The target is thioredoxin from Fusibacter, possibly just one domain of the protein.

Target sequence: MDDGVPVMDAGEPMMDEEEPMTDEEEPMTDEGEQMMDEDKDAVMMNDGEAAPAFSLMSLKGEQVSLEALKGEKVYVKYWASWCSICLAGMEELDELVAEAADFKVYTIVAPDINGEQSKEDFIKWFSSLGYENIEVLFDETGNTQKAYGIRAFPTSAYIGSDGVLVKVAPGHVSNEMVKSFFESIN

Starting minibinder sequence: QPFFFYGYPFQIPPGPMTIDEFIDLFEQMLDNYPREMAEAFFEEFAKDLPEDERDELRRRFEELLNR

Here is the predicted structure of the unmutated complex.
Amino acid sequence: MDDGVPVMDAGEPMMDEEEPMTDEEEPMTDEGEQMMDEDKDAVMMNDGEAAPAFSLMSLKGEQVSLEALKGEKVYVKYWASWCSICLAGMEELDELVAEAADFKVYTIVAPDINGEQSKEDFIKWFSSLGYENIEVLFDETGNTQKAYGIRAFPTSAYIGSDGVLVKVAPGHVSNEMVKSFFESIN
Amino acid sequence: QPFFFYGYPFQIPPGPMTIDEFIDLFEQMLDNYPREMAEAFFEEFAKDLPEDERDELRRRFEELLNR
Repeated sequence: MDDGVPVMDAGEPMMDEEEPMTDEEEPMTDEGEQMMDEDKDAVMMNDGEAAPAFSLMSLKGEQVSLEALKGEKVYVKYWASWCSICLAGMEELDELVAEAADFKVYTIVAPDINGEQSKEDFIKWFSSLGYENIEVLFDETGNTQKAYGIRAFPTSAYIGSDGVLVKVAPGHVSNEMVKSFFESIN
Repeated sequence: QPFFFYGYPFQIPPGPMTIDEFIDLFEQMLDNYPREMAEAFFEEFAKDLPEDERDELRRRFEELLNR
């Protein structure tokens, strides 16, 4: 409606060109399951800006941070309990977690923000649904949503193994497309 | 209708949204959907905005289209 609350978003994530590569580059010729030969510091393999950091508490009470996921490809889906399109995709999302062999899958909700329930009520509601694999992280301040530019639900964020935020895409996406996208980036 | 637009695979959260937030969404749409789909979304979203907000949003949207 009229947006009664003009909040200026910091629009410019740091966007820089590729850093020079290699300070002790060893070829990754053997498909080491290590995402890199351990020292990727001089090389970013994906196009984009560094993914904004987060450190959020999960529904299970564990702290999950992007820093601790360094070296992993990470899929993040931002959603809300009132979002019927999100709910229609929840079974598929639960299956994606089980199918994701080379990336991690997390979801983020923002309790008390954007029409979402309180954290306590969300936990009761979500626990009653019986999904076994879906990880829910709580963006209690809304700062992660803002940093990732999330304005619609569901929205998917794709983070490469080099920590680059490669894509942010509003709208439901099939598991096949998610897996195919991660196969196409580093 | 604060929760969805027909024909789009996403829903908009209720409550106020700044012009910058709308522009972020349009940019994401331009990156991921055909341009005409993003333009149609803009027209549908903007039609009920107050004139001042609609004019500013249109100016920013046109700047985005021209980058």

All structures and binding effects described here come from a structure prediction model, and none was measured in the lab.

## Mutant 1: E62R

E62R is predicted to leave binding about the same. Position 62, in the binder's third helix, makes no lasting contact with the target as either residue. The binder does settle differently: its D24 loses a salt bridge to target R151 and its L25 loses contact with that arginine, while its P13 and P16 pick up contacts there. These changes may offset one another. The starting design stays as the parent sequence.

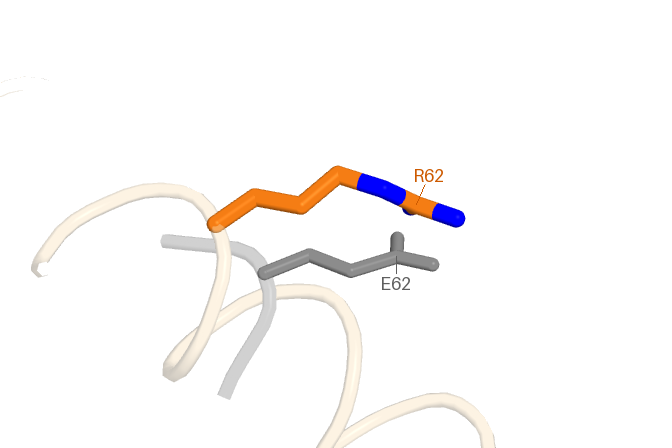
E62R, with no target residue near enough to draw; close-ups show the old side chain in gray, the new one in orange and target residues in blue. Each close-up shows one of several predicted models, with close polar atoms joined by dashes; some don't hold up in repeat predictions, and the text doesn't count them.

## Mutant 2: I12T

I12T makes no real difference to predicted binding. In the binder's N-terminal loop, I12 rests against target A152, whereas the smaller, more polar threonine only grazes target W82, R151 and A152. The isoleucine contact probably contributes little. The mutation is not kept.

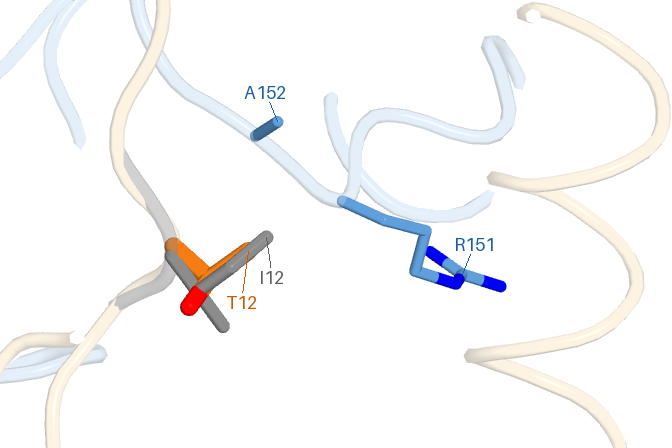
I12T beside target R151 and A152.

## Mutant 3: F10M + P13Y + M17I

F10M + P13Y + M17I is predicted to bind far worse. All three sit in the binder's N-terminal loop. M10 keeps the phenylalanine's contacts with target A152, P170 and G171, and position 17 only brushes target R151 either way. Y13 retains the proline's contacts with target W82, N114 and F153, reaches R151, and adds hydrogen bonds to Q145 and the I150 backbone.

The binder also moves, perhaps to accommodate the tyrosine, but the contacts don't explain the drop and no single mutation can be blamed. All three are discarded.

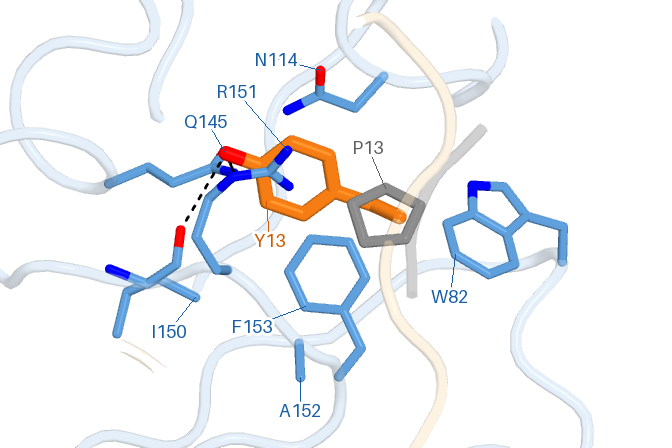
P13Y among target W82, N114, Q145, I150, R151, A152 and F153.

## Mutant 4: P13V

P13V is predicted to improve binding. The binder's P13 lies against target W82, N114 and F153. Valine gives up W82, keeps the other two and adds R151 and A152. Its backbone also hydrogen bonds with target R151, including a main-chain pairing. Proline has no backbone NH to donate, so a likely explanation is that valine frees this group while still supplying a compact nonpolar side chain.

Next door, binder P14 gains a backbone hydrogen bond to target N114, while binder D24 and L25 let go of R151. This mutant becomes the parent sequence.

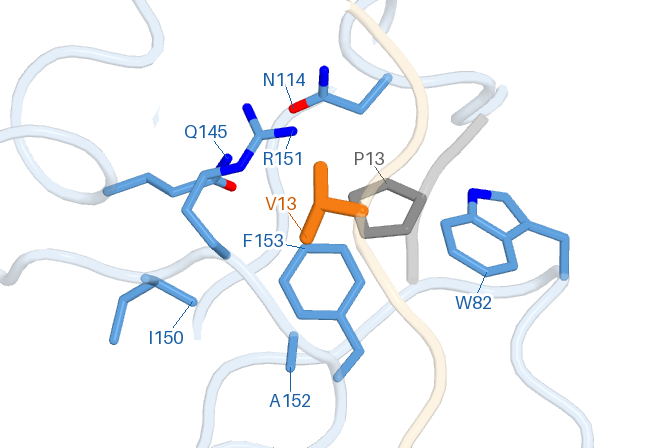
P13V surrounded by target W82, N114, Q145, I150, R151, A152 and F153.

## Mutant 5: F42Y

With F42Y, predicted binding is essentially unchanged. Neither ring at this position in the binder's second helix engages the target, so the added hydroxyl has no partner there. The parent sequence keeps F42.

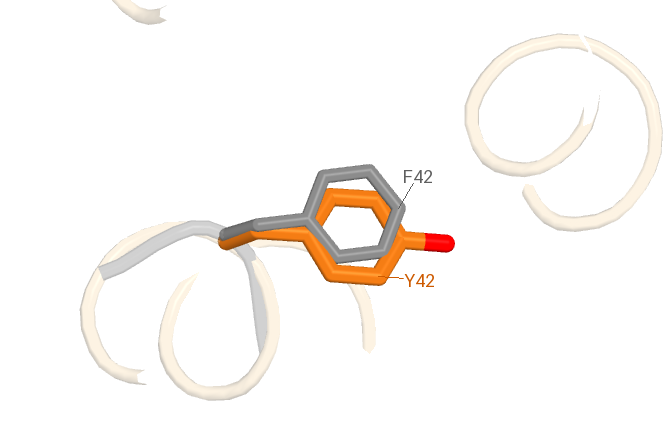
F42Y, with no target residue in drawing range.

## Mutant 6: D55R

D55R is expected neither to help nor to hurt. It reverses a charge in the binder's third helix, where neither aspartate nor arginine holds a contact with the target. The parent sequence stays as it is.

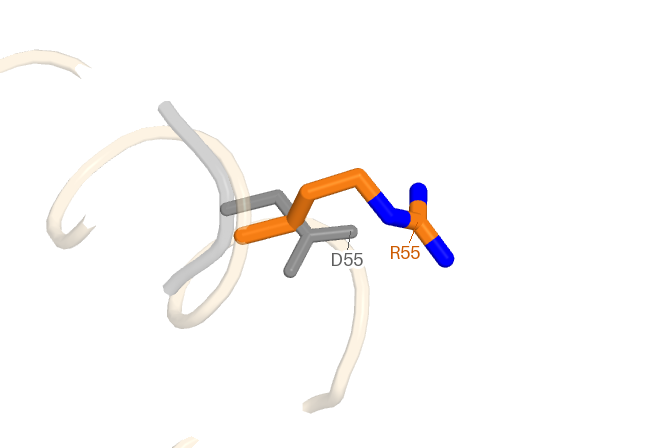
D55R, too far from the target for any of its residues to appear.

## Mutant 7: E39R

The E39R mutant is predicted to bind about as well as the parent sequence. This charge reversal in the binder's second helix is also off the interface before and after, which probably explains the indifference. It is not carried forward.

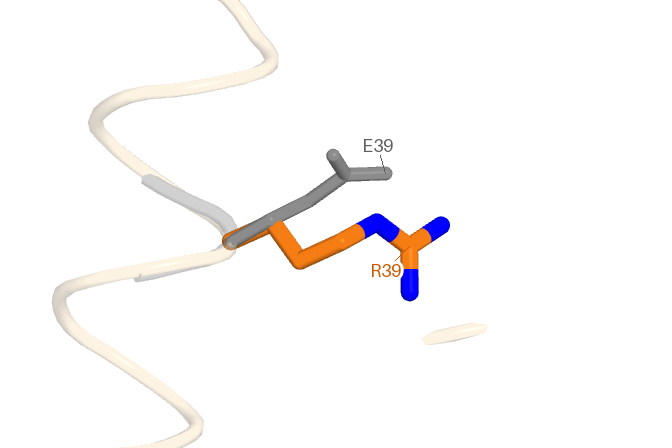
E39R, with no target residue close enough to show.

## Mutant 8: E21L

E21L is predicted to impair binding. In the parent sequence, E21 in the binder's first helix lies along target R151 and forms a salt bridge with it. Leucine preserves the touch but cannot pair with the charge. The binder repositions, and although its L25 regains contact with R151, its V13 loses a backbone hydrogen bond to that residue. The acid may both attract the arginine and hold it where the loop can reach it. E21 stays.

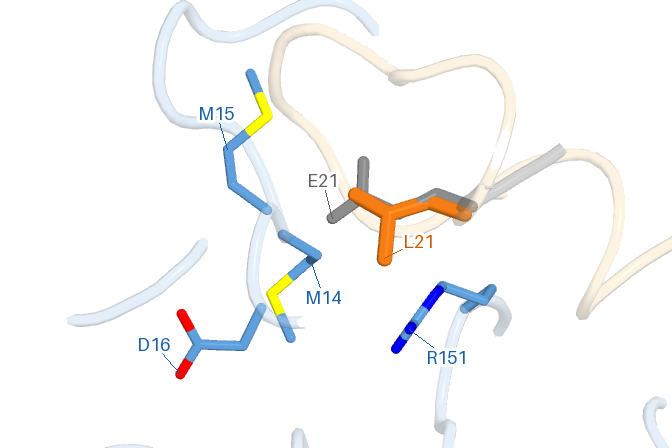
E21L with target M14, M15, D16 and R151, the old binder overlaid on the new pose.

## Mutant 9: Q11W

Q11W is expected to hurt binding. The side chain of the binder's loop residue Q11 hydrogen bonds to target S84 and to the backbone of S84 and I85, just after C83. Tryptophan still touches target W82, C83 and I85 and keeps the main-chain bond to F153, but the bonds to S84 and I85 disappear and the binder shifts. A slim amide seems to suit these polar groups much better than a bulky indole does, and Q11 is retained.

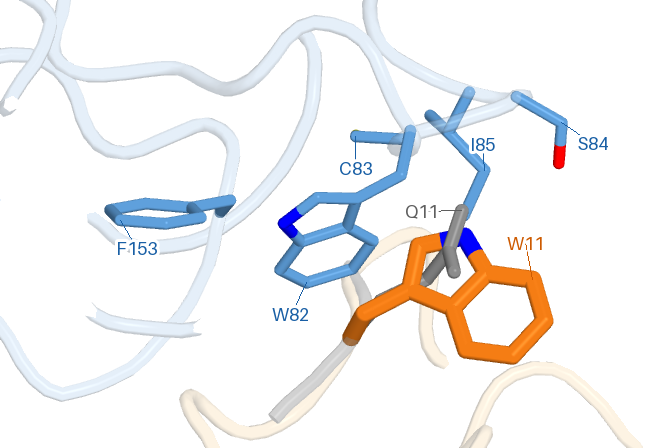
Q11W next to target W82, C83, S84, I85 and F153.

## Mutant 10: M17F

Predicted binding holds steady with M17F. Methionine and phenylalanine at this binder loop position both lean on target R151, and the ring finds no new partner. Either nonpolar side chain appears adequate, so the parent sequence is unchanged.

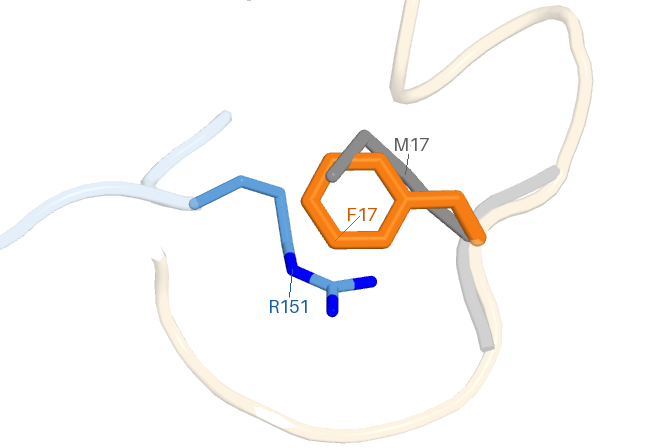
M17F alongside target R151.

## Mutant 11: V13N

The V13N mutant is predicted to bind worse. Asparagine keeps the main-chain pairing with target R151 and adds hydrogen bonds to target Q145 and the A152 backbone. However, it loses valine's packing against A152 and the other backbone hydrogen bond to R151.

A free backbone NH is therefore probably only part of valine's advantage. The new polar bonds may not repay the cost of stripping water from an amide and giving up a snug nonpolar fit. V13 stays.

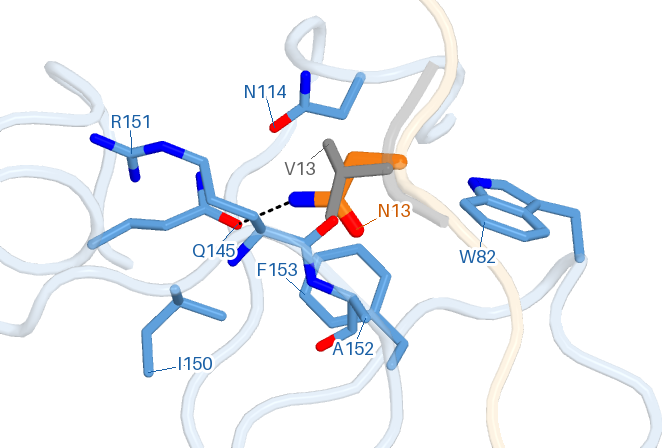
V13N amid target W82, N114, Q145, I150, R151, A152 and F153.

## Mutant 12: F10I + D24Y + L25V

F10I + D24Y + L25V is predicted to impair binding. In the binder's loop, I10 still meets target A152 and P170 but no longer reaches G171. In its first helix, Y24 touches target G149 where aspartate had no stable contact, while V25 loses the leucine's contact with target P170 and only skims R151.

The binder sits differently, with its P9 coming off target G171 and H172 and its Q11 off W82. Thinner coverage around target P170 and G171 is a plausible cause, though the mutations can't be separated. None is kept.

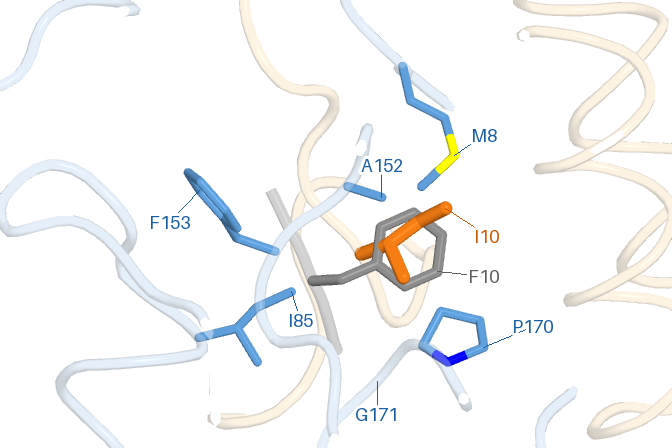
F10I with target M8, I85, A152, F153, P170 and G171, the old binder superimposed on the new pose.

## Mutant 13: P9F + P14S + Q28W

P9F + P14S + Q28W is expected to hurt binding badly. The model cannot place this binder with any confidence, so only the old contacts can be described. In the loop, binder P9 touches target G171 and pairs backbones with H172, and binder P14 rests on target W82 and N114, hydrogen bonding to the latter. In the first helix, binder Q28 bonds to the target's G149 backbone and lies against V168 and P170.

Replacing both prolines could loosen the loop, and tryptophan could crowd the helix contact, but the culprit is unknown. The parent sequence stands.

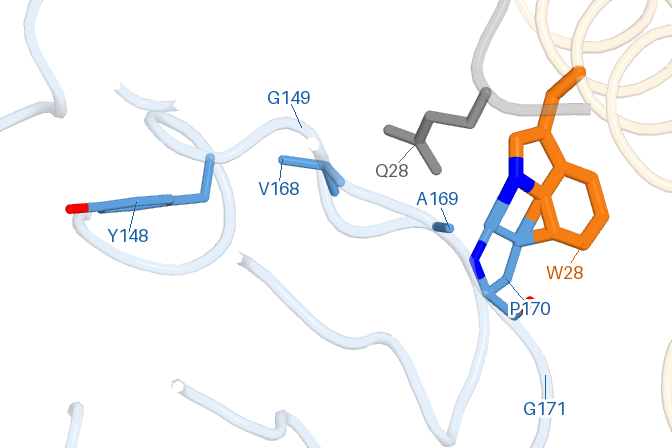
Q28W near target Y148, G149, V168, A169, P170 and G171.

## Mutant 14: G15K

G15K is predicted to make the binder bind worse. The backbone of binder G15 hydrogen bonds to target R151, whereas lysine loses that bond and just glances off target N114. The neighbors suffer too: binder V13 loses a backbone bond to R151 and its contact with A152, and binder P14 loses its bond to N114. Binder D24 and L25 return to R151, apparently without compensating.

Glycine may allow a loop shape that lysine disfavors, and a positive charge near the arginine could add to the problem. G15 is retained.

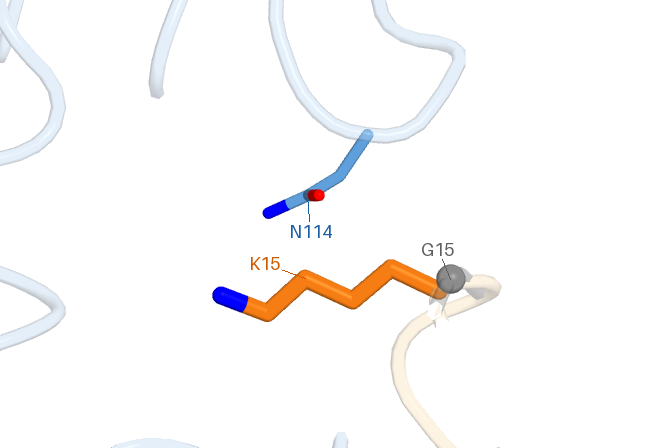
G15K beside target N114.

## Mutant 15: F26L + D55R + E62R

F26L + D55R + E62R is predicted to improve binding. Position 26 is in the binder's first helix and the other two are in its third, and none holds a target contact before or after. Elsewhere, binder F3 gains contacts with target I85, A88 and H172, while binder P9 releases G171 and H172 and binder F10 releases G171.

The effect looks indirect, perhaps through altered packing within the binder. D55R and E62R each made little difference alone, but F26L was never tried separately, so it could be responsible or the combination could matter. All three are carried forward.

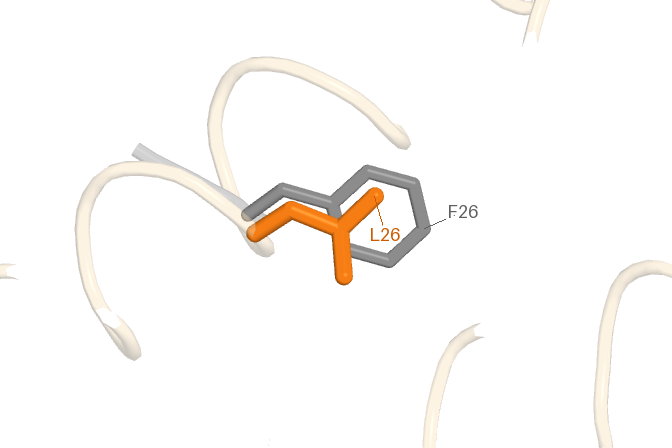
F26L, with no target residue near enough to be drawn.

## What the predictions favor

The best design overall is P13V + F26L + D55R + E62R. It is predicted to bind far better than the starting design, with a confidently modelled interface.

Final sequence: QPFFFYGYPFQIVPGPMTIDEFIDLLEQMLDNYPREMAEAFFEEFAKDLPEDERRELRRRFRELLNR

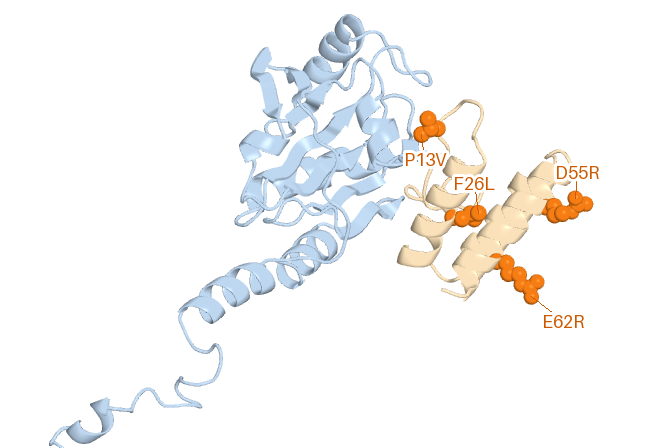
The final complex, with the target in pale blue, the binder in pale orange and side chains that differ from the start as orange spheres.

The predictions favor a binder loop that meets target R151 to F153 through its backbone. On the binder, that means a compact nonpolar residue with a free NH at position 13, glutamine at 11 for target S84 and I85, and glycine at 15. An acid at 21 is favored for target R151, while 17 accepts methionine or phenylalanine and 12 tolerates threonine.

The other contacts were not tested one at a time. Binder F3 and F5 cover target I85, F10 covers A152 and P170, and P14 covers W82 and N114. Binder Q28, N32 and Y33 offer hydrogen bonds to the target backbone at G149, V168 and P170, respectively.

The modelled results argue against proline or asparagine at binder position 13, tryptophan at 11, lysine at 15 and removing the charge at 21. They also discourage changing several interface residues at once or counting on extra hydrogen bonds to guarantee a gain. Single mutations away from the interface do little to predicted binding, although a combination of such changes can help.